# Substitutions in a minibinder against a RanBP2-type domain protein

The target is a RanBP2-type domain-containing protein from Pseudoalteromonas.

Target sequence: MTLVYTHENLTLVMNMEAALQSAGIKTYIKNQFSAGGRGEIPCFETWPELWVTSEFQLEQAKEIVANIMSQEQQPDWHCKNCDEQNGAAFDFCWQCDAAKPS

Starting binder sequence: QSAFDKIGGPDMLANYFFFLIRMYEKGKLSERLIERVEELALAEAERAAREAGVSVEEAKREVKEMAEINKNLARRLLNQ

Predicted structure:
């Protein structure tokens, strides 16, 4: 088993797990229920961790994680028609459907 | 290899969902935004499937299935 992603926000770890599982990669989240599932954490923060169980899928999993995180470094854009914030990956504004500027 | 994988579906949905989280952190997450982002994902799946020469119906079905997971996660944030 190899650790491929961790974040203090469980929801982000679950999002990354969904991406890997949709690609057929077997995963496991460690520490998803630390602190007994109550949300109060001891004085040490134990972050949820996303692990890949098969060494044969590890390189594919790493590539998927790296591609997602590379795209996440691209800036959001503001629609010139309605001024709404949009993800870099959107080709059209979520609010008004105006096309992303070239 | 599925139609979904051939169009880069896993990466696309993950990045769309990361956007929803950023909007939540700014106090701008809403049910409407969640639904509109799914509509964008389905439109992109159709376009990418046509360009790749793979089944549009299969690509959209898989995007919709995986988008339901992301929508439920986003709704939990909205309702906490």
């Amino acid at each position: 088993m190899t650790l491929v992603y961790t974040h203090e926000n469980l929801t982000l770890v679950m999002n990354m797990e969904a991406a890997l599982q949709s690609a057929g990669i077997k995963t496991y989240i460690k520490n998803q229920f630390s602190a007994g599932g109550r949300g109060e954490i001891p004085c040490f923060e134990t972050w949820p961790e996303l692990w890949v169980t098969s060494e044969f899928q590890l390189e594919q999993a790493k590539e998927i994680v790296a591609n997602i995180m590379s795209q996440e470094q691209q800036p959001d854009w503001h629609c010139k028609n309605c001024d709404e914030q949009n993800g870099a990956a959107f080709d059209f504004c979520w609010q008004c459907d105006a096309a992303k500027p070239s | 290899q599925s139609a979904f994988d051939k169009i880069g579906g896993p990466d696309m949905l993950a990045n769309y969902f990361f956007f929803l989280i950023r909007m939540y952190e700014k106090g701008k997450l809403s049910e409407r935004l969640i639904e509109r982002v799914e509509e964008l994902a389905l439109a992109e799946a159709e376009r990418a499937a046509r360009e790749a020469g793979v089944s549009v119906e299969e690509a959209k079905r898989e995007v919709k299935e995986m988008a339901e997971i992301n929508k439920n996660l986003a709704r939990r944030l909205l309702n906490q």

All structures and outcomes described here are computed predictions, and none comes from an experiment.

## The binding face of helix 2

The first mutant combines p.Asn15Lys and p.Phe19Leu in binder helix 2, and its predicted affinity is far lower than that of the starting design, which remains the baseline. Binder Asn15 originally hydrogen-bonds to target Glu72 and the Ile68 backbone, while Phe19 rests on a target patch that includes Gly87, Phe90 and Trp94. The mutant cannot be placed reliably on the target, so its contacts are unknown. Losing the broad aromatic ring is a plausible cause, but the lysine may contribute too.

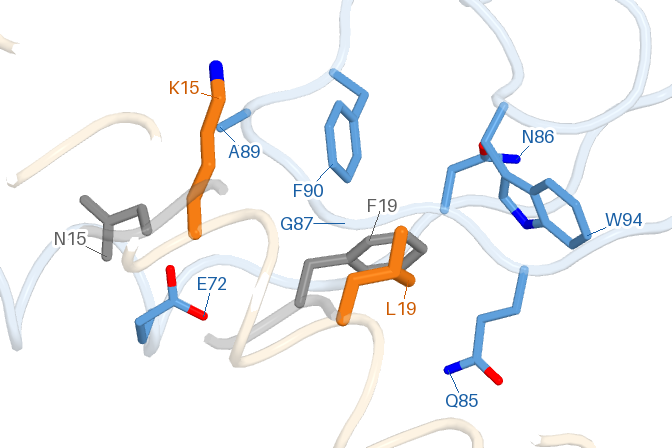
Close-up of p.Asn15Lys and p.Phe19Leu, with old side chains gray, new ones orange, and target residues including Glu72, Phe90 and Trp94 blue. The close-ups each come from a single predicted structure, whose polar contacts are dashed; the text follows the consensus of the predictions, so the two can differ.

Together, p.Pro10Tyr and p.Ala14Leu are expected to reduce affinity. Tyr10 touches target Ala18 and Ala19, where proline touches Ala19 and Ser22. Leu14 reaches target Leu12, Asn15 and Met16, but gives up the alanine's contact with Ile68 and its backbone hydrogen bond to target Asn15. Binder Asn15 also loses its bond to target Ile68, suggesting that the added bulk shifts how the helix sits.

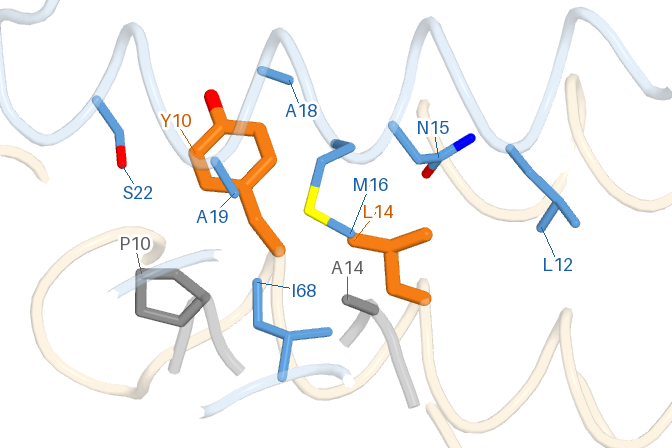
The substitutions p.Pro10Tyr and p.Ala14Leu beside target Leu12, Asn15, Met16, Ala18 and Ala19.

With p.Phe18Tyr, computed binding goes down. Binder Phe18 lies against target Leu12, Met16, Ile68 and Glu72, a largely nonpolar site. Tyrosine adds a hydrogen bond to target Tyr5 but leaves Met16, and binder Ala14 and Asn15 lose backbone-mediated hydrogen bonds. A buried hydroxyl needs room and must shed its water, and the new bond probably does not repay those costs.

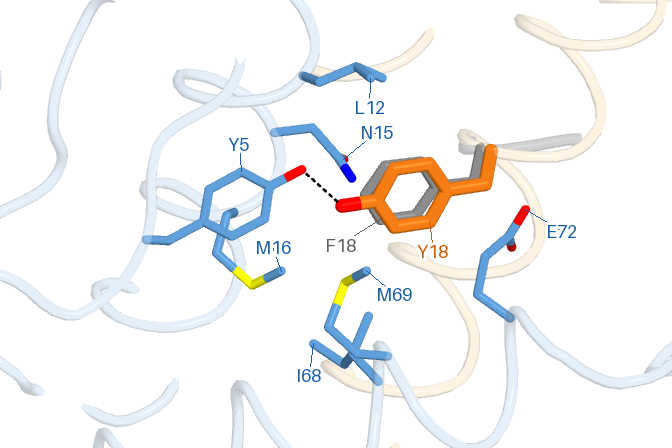
The p.Phe18Tyr site among target Tyr5, Leu12, Met16, Ile68 and Glu72.

The mutant carrying p.Asp11Glu and p.Asn15Ala outperforms the baseline in silico. Glutamate, a methylene longer than aspartate, keeps the contact with target Ile68 and extends to Ile64. Ala15 only grazes target Gln71 and Glu72, so the asparagine's hydrogen bonds appear dispensable. Both new residues favor a helix more than those they replace, which may help, though neither can be credited separately. Both enter the new baseline.

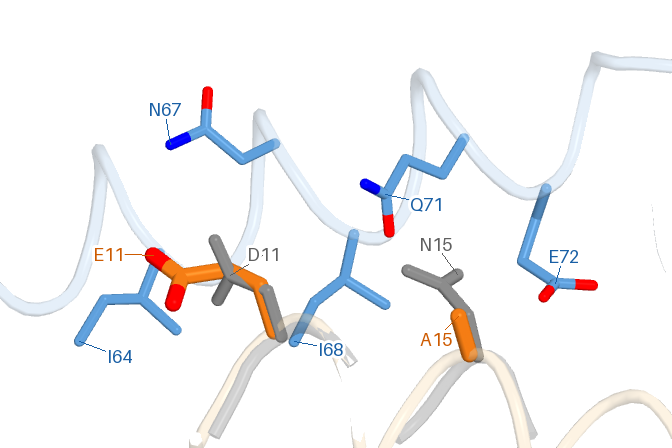
The substitutions p.Asp11Glu and p.Asn15Ala with target Ile64, Ile68, Gln71 and Glu72.

Near the start of helix 2, p.Pro10Arg is expected to enhance affinity. In the baseline, proline touches target Ala19 and Ala23 and has no hydrogen to donate. Arginine retains those contacts, reaches target Ile64, and hydrogen-bonds to the Ser22 side chain and the backbone of Ala19 and Ser22. Its nonpolar stem and polar tip seem well matched to this mixed surface. Elsewhere, binder Asn70 gains a hydrogen bond to target Asn15, while binder Phe4 and Glu11 lose some packing. Arg10 is carried forward.

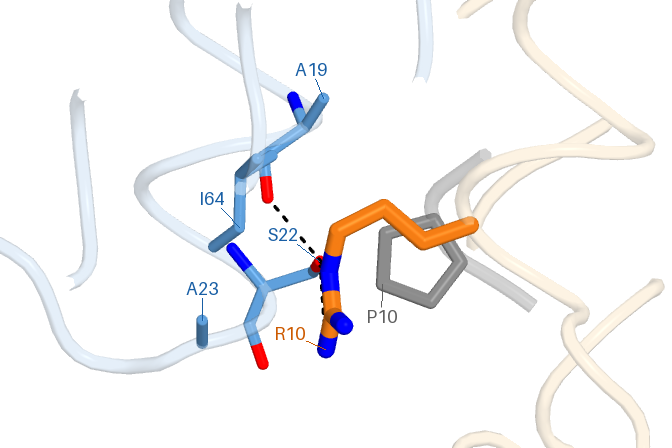
A view of p.Pro10Arg against target Ala19, Ser22, Ala23 and Ile64.

## Around target Thr11, Asp76 and Gln85

Pairing p.Arg32Glu in helix 3 with p.Leu77Val in helix 4 is predicted to be neutral, and the baseline stays. Glu32 lacks the arginine's hydrogen bond to target Gln95, although binder Arg36 picks up one to that residue's backbone and may compensate. Valine touches target Thr11 as leucine does.

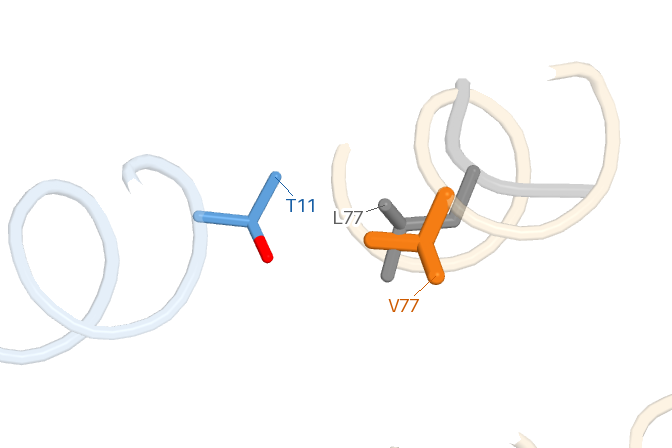
The p.Leu77Val site next to target Thr11.

Computed binding is about the same with p.Arg22Lys and p.Glu51Arg, so neither is kept. Binder Arg22 forms salt bridges with target Glu72 and Asp76, whereas lysine, with its more compact charged group, holds only Asp76. Position 51, in helix 3, makes no lasting contact with either side chain. Keeping a positive charge near these target acids may matter more than keeping every bridge.

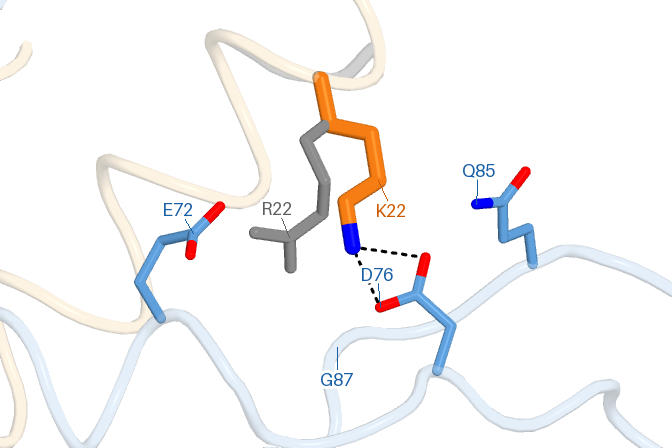
Close-up of p.Arg22Lys with target Glu72, Asp76 and Gln85.

The helix 2 substitution p.Ile21Glu is predicted to be beneficial. Isoleucine simply leans on target Leu12; glutamate preserves that contact and adds a hydrogen bond to target Asn9. The likely advantage is that its methylenes still provide packing while its carboxylate finds a polar partner that isoleucine cannot use. Glu21 joins the baseline.

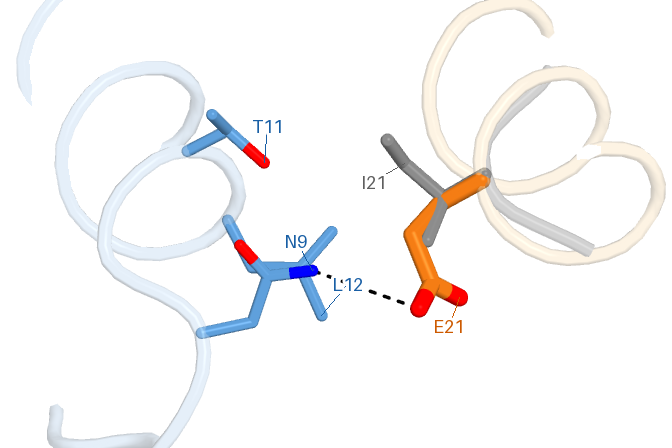
The substitution p.Ile21Glu beside target Asn9, Thr11 and Leu12.

Predicted affinity is essentially unchanged by p.Phe19Tyr, which is not adopted. The ring still covers target Gln85, Asn86, Gly87 and Phe90, and tyrosine hydrogen-bonds to Trp94 and the Gln85 backbone. Those bonds may only offset the cost of taking the hydroxyl out of water. Unlike binder position 18, this site accommodates either ring.

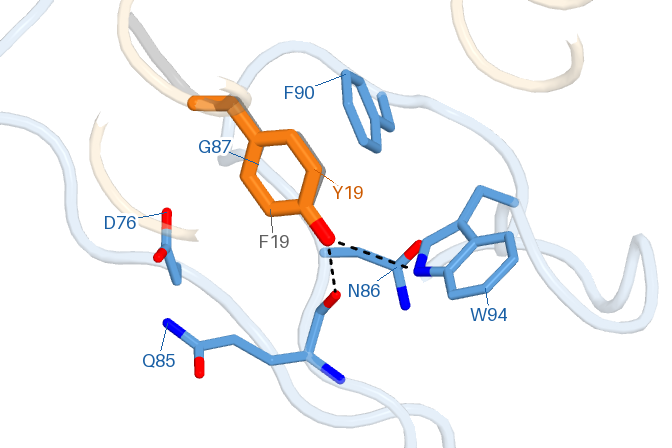
The p.Phe19Tyr site with target Gln85, Asn86, Gly87, Phe90 and Trp94.

In helix 4, p.Leu77Ile underperforms the baseline in silico. Both isomers touch target Thr11, and binder Arg47 even gains a salt bridge to target Asp91, so the contacts do not explain the result. Branching at the beta carbon can strain a helix, but that is a doubtful explanation here because the earlier mutant containing Val77 is neutral.

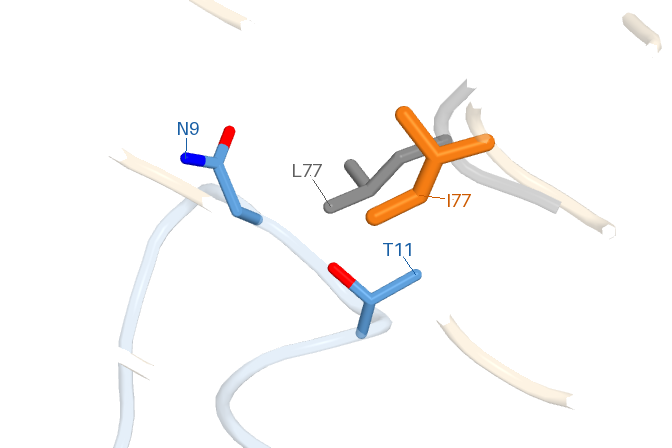
A view of p.Leu77Ile near target Asn9 and Thr11.

Toward the end of helix 2, p.Met23Asn is predicted to be neutral and is not retained. Methionine lies against target Gln85, which the shorter asparagine no longer holds, and binder Lys26 also stops packing there. Packing on this glutamine apparently contributes little.

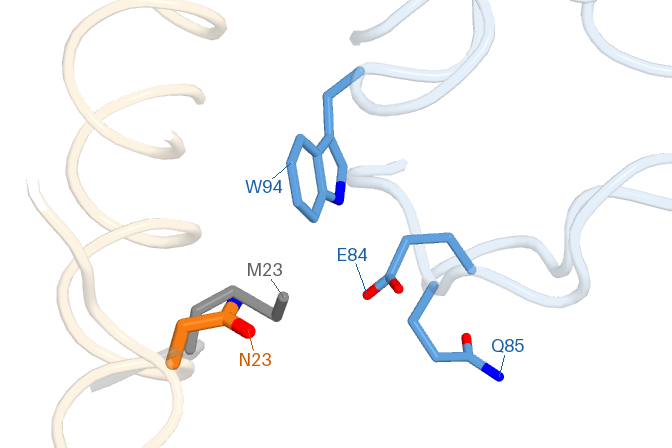
Close-up of p.Met23Asn with target Glu84, Gln85 and Trp94.

## The middle of helix 2

With p.Phe19Lys, computed binding goes down sharply. Phenylalanine spans the target's Gln85 to Gly87 segment and the rings of Phe90 and Trp94, whereas the lysine mutant has no trustworthy modelled arrangement. A flexible, charged chain is presumably a poor replacement for a flat surface. Read alongside the tolerated tyrosine, this single substitution argues for an aromatic ring at position 19.

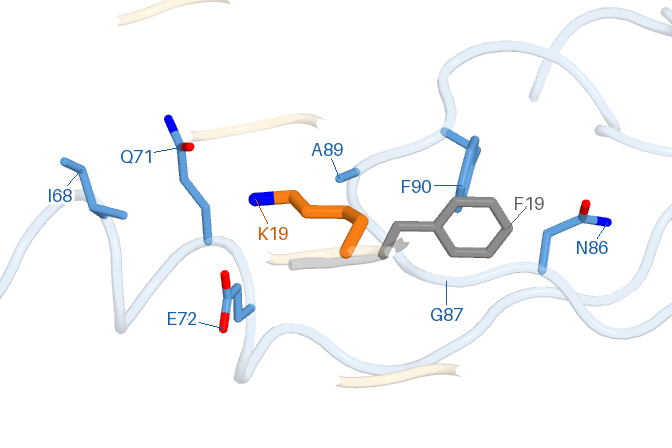
The substitution p.Phe19Lys with target residues including Glu72, Asn86, Gly87 and Phe90.

At the neighboring position, p.Phe18Lys is expected to reduce affinity greatly. Lysine forms a salt bridge with target Glu72 but abandons the ring's contacts with Leu12 and Ile68, and binder Arg22 loses its own bridge to Glu72. The mutant thus seems to sacrifice hydrophobic packing merely to exchange one ion pair for another.

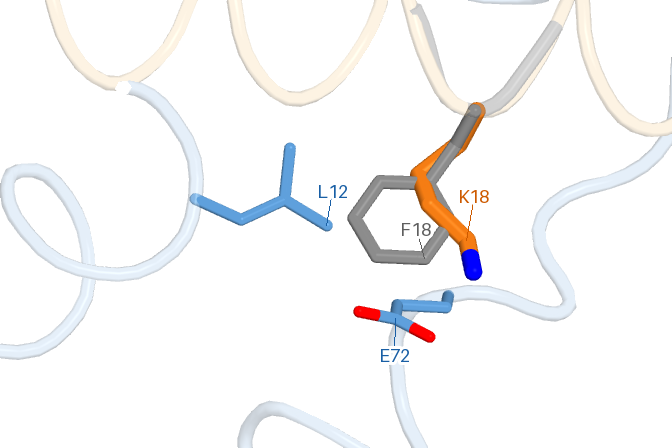
The p.Phe18Lys site near target Leu12 and Glu72, with the old binder superposed on the new pose.

## Contacts across helices 2, 3 and 4

For p.Arg32Asn combined with p.Met66Ser, predicted affinity is lower. Asn32 only brushes target Trp94 and Gln95, without the arginine's hydrogen bond. In helix 4, Met66 rests on target Ala18 and Ser22, and the small, polar serine makes no stable contact. Since an earlier mutant loses Arg32 at no net cost, the methionine is the likelier loss, although it is not tested alone.

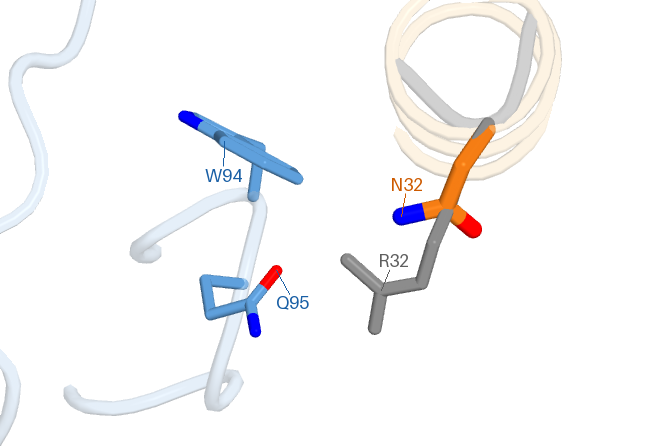
A view of p.Arg32Asn beside target Trp94 and Gln95.

The combination of p.Phe17Trp and p.Arg47Lys is predicted to be strongly deleterious. In helix 2, Phe17 contacts target Thr11, Leu12 and Asn15, and tryptophan drops Leu12. Binder Phe18 also loses target Leu12, and binder Arg22 loses its bridge to Glu72, as though the larger indole displaces the helix. In helix 3, Lys47 trades the arginine's packing on target Phe92 for a salt bridge with Asp91. The effects of the two substitutions cannot be separated.

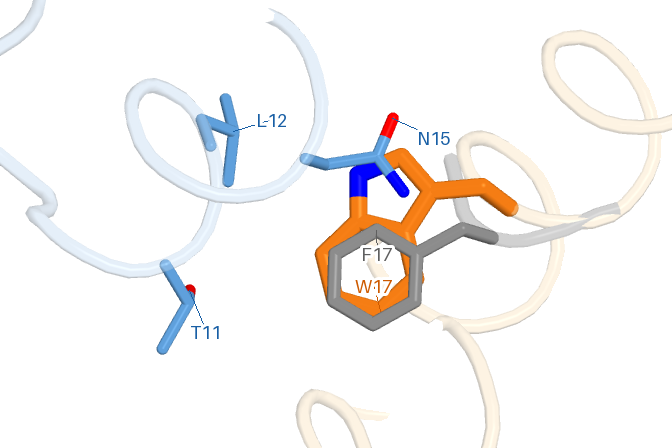
Close-up of p.Phe17Trp with target Thr11, Leu12 and Asn15.

The p.Arg22Tyr mutant underperforms in silico by a wide margin. The salt bridges to target Glu72 and Asp76 disappear, leaving a ring that only skims Asp76 and Gln85. Binder Arg10, Met23 and Lys26 lose contacts as well. Given that the mutant containing Lys22 is neutral, this acidic part of the target appears to need a flexible, positively charged partner.

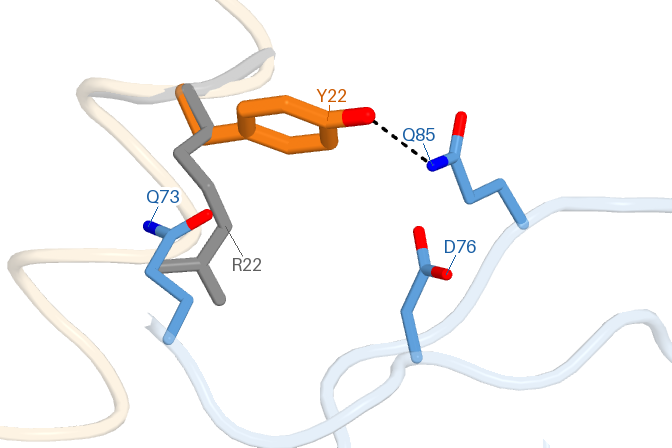
The p.Arg22Tyr site near target Gln73, Asp76 and Gln85, with the old binder superposed on the new pose.

When p.Arg10Met accompanies p.Ile69Phe, predicted affinity is much lower. Methionine preserves packing on target Ala19, Ala23 and Ile64 but cannot donate the arginine's hydrogen bonds. In helix 4, Phe69 settles on target Ala18, which isoleucine scarcely reaches, while binder Met66 loses target Ser22. The missing hydrogen bonds are a reasonable suspect given the earlier gain from Arg10, but crowding by the new ring could also contribute.

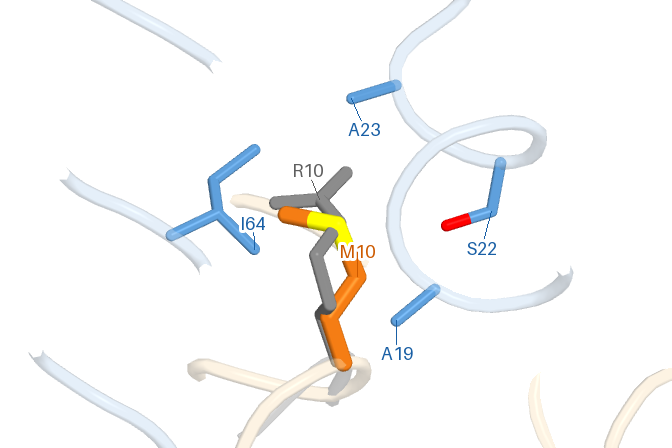
The substitution p.Arg10Met against target Ala19, Ser22, Ala23 and Ile64.

In helix 3, p.Arg32Met with p.Leu40Ile is expected to reduce affinity. Met32 loses the hydrogen bond to target Gln95 and makes only glancing contact there and at Trp94. Ile40 meets target Phe90 and Trp94 just as leucine does. Its different branching may fit those rings less well, but the contacts do not establish which substitution is responsible.

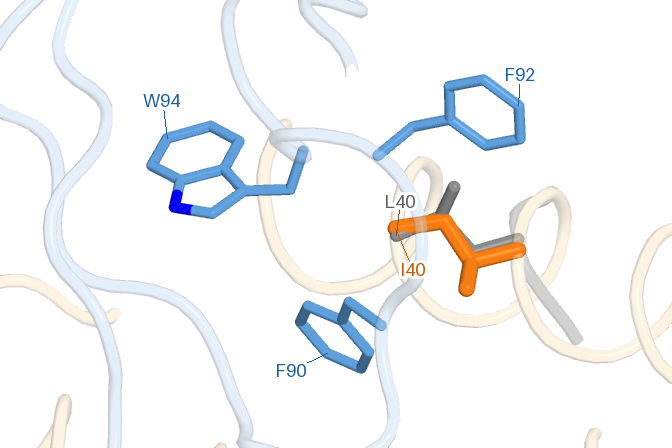
The p.Leu40Ile site with target Phe90, Phe92 and Trp94.

## The interface as a whole

The best design overall carries p.Pro10Arg, p.Asp11Glu, p.Asn15Ala and p.Ile21Glu, all in helix 2. Its predicted affinity is far higher than that of the starting design, and its interface is modelled with confidence.

Final binder sequence: QSAFDKIGGREMLAAYFFFLERMYEKGKLSERLIERVEELALAEAERAAREAGVSVEEAKREVKEMAEINKNLARRLLNQ

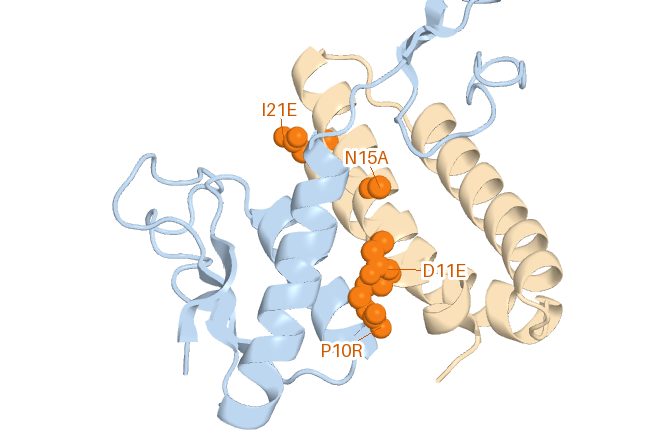
The whole final complex, with the target pale blue, the binder pale orange, and side chains that differ from the start as orange spheres.

The predictions favor a binder with an aromatic center on helix 2. Position 18 prefers phenylalanine against target Leu12 and Ile68, and position 19 accepts phenylalanine or tyrosine beside target Phe90 and Trp94. Around that center, they favor long side chains with polar tips: arginine at 10 for target Ala19 and Ser22, glutamate at 21 for target Asn9, and a positive charge at 22 for the acidic patch of target Glu72 and Asp76.

Paired substitutions give less certain support for binder Glu11 with Ala15, a small residue at 14, Phe17 over target Leu12, Leu40 against the target's aromatic rings, and Met66 on target Ala18 and Ser22. Binder position 23 appears more forgiving.

The changes to avoid, according to these predictions, are lysine at 18 or 19, tyrosine at 18 or 22, isoleucine at 77, and probably extra bulk at 14 or 17. A new hydrogen bond or salt bridge does not by itself raise computed binding; the polar contacts that help here are added while the residue keeps its existing packing.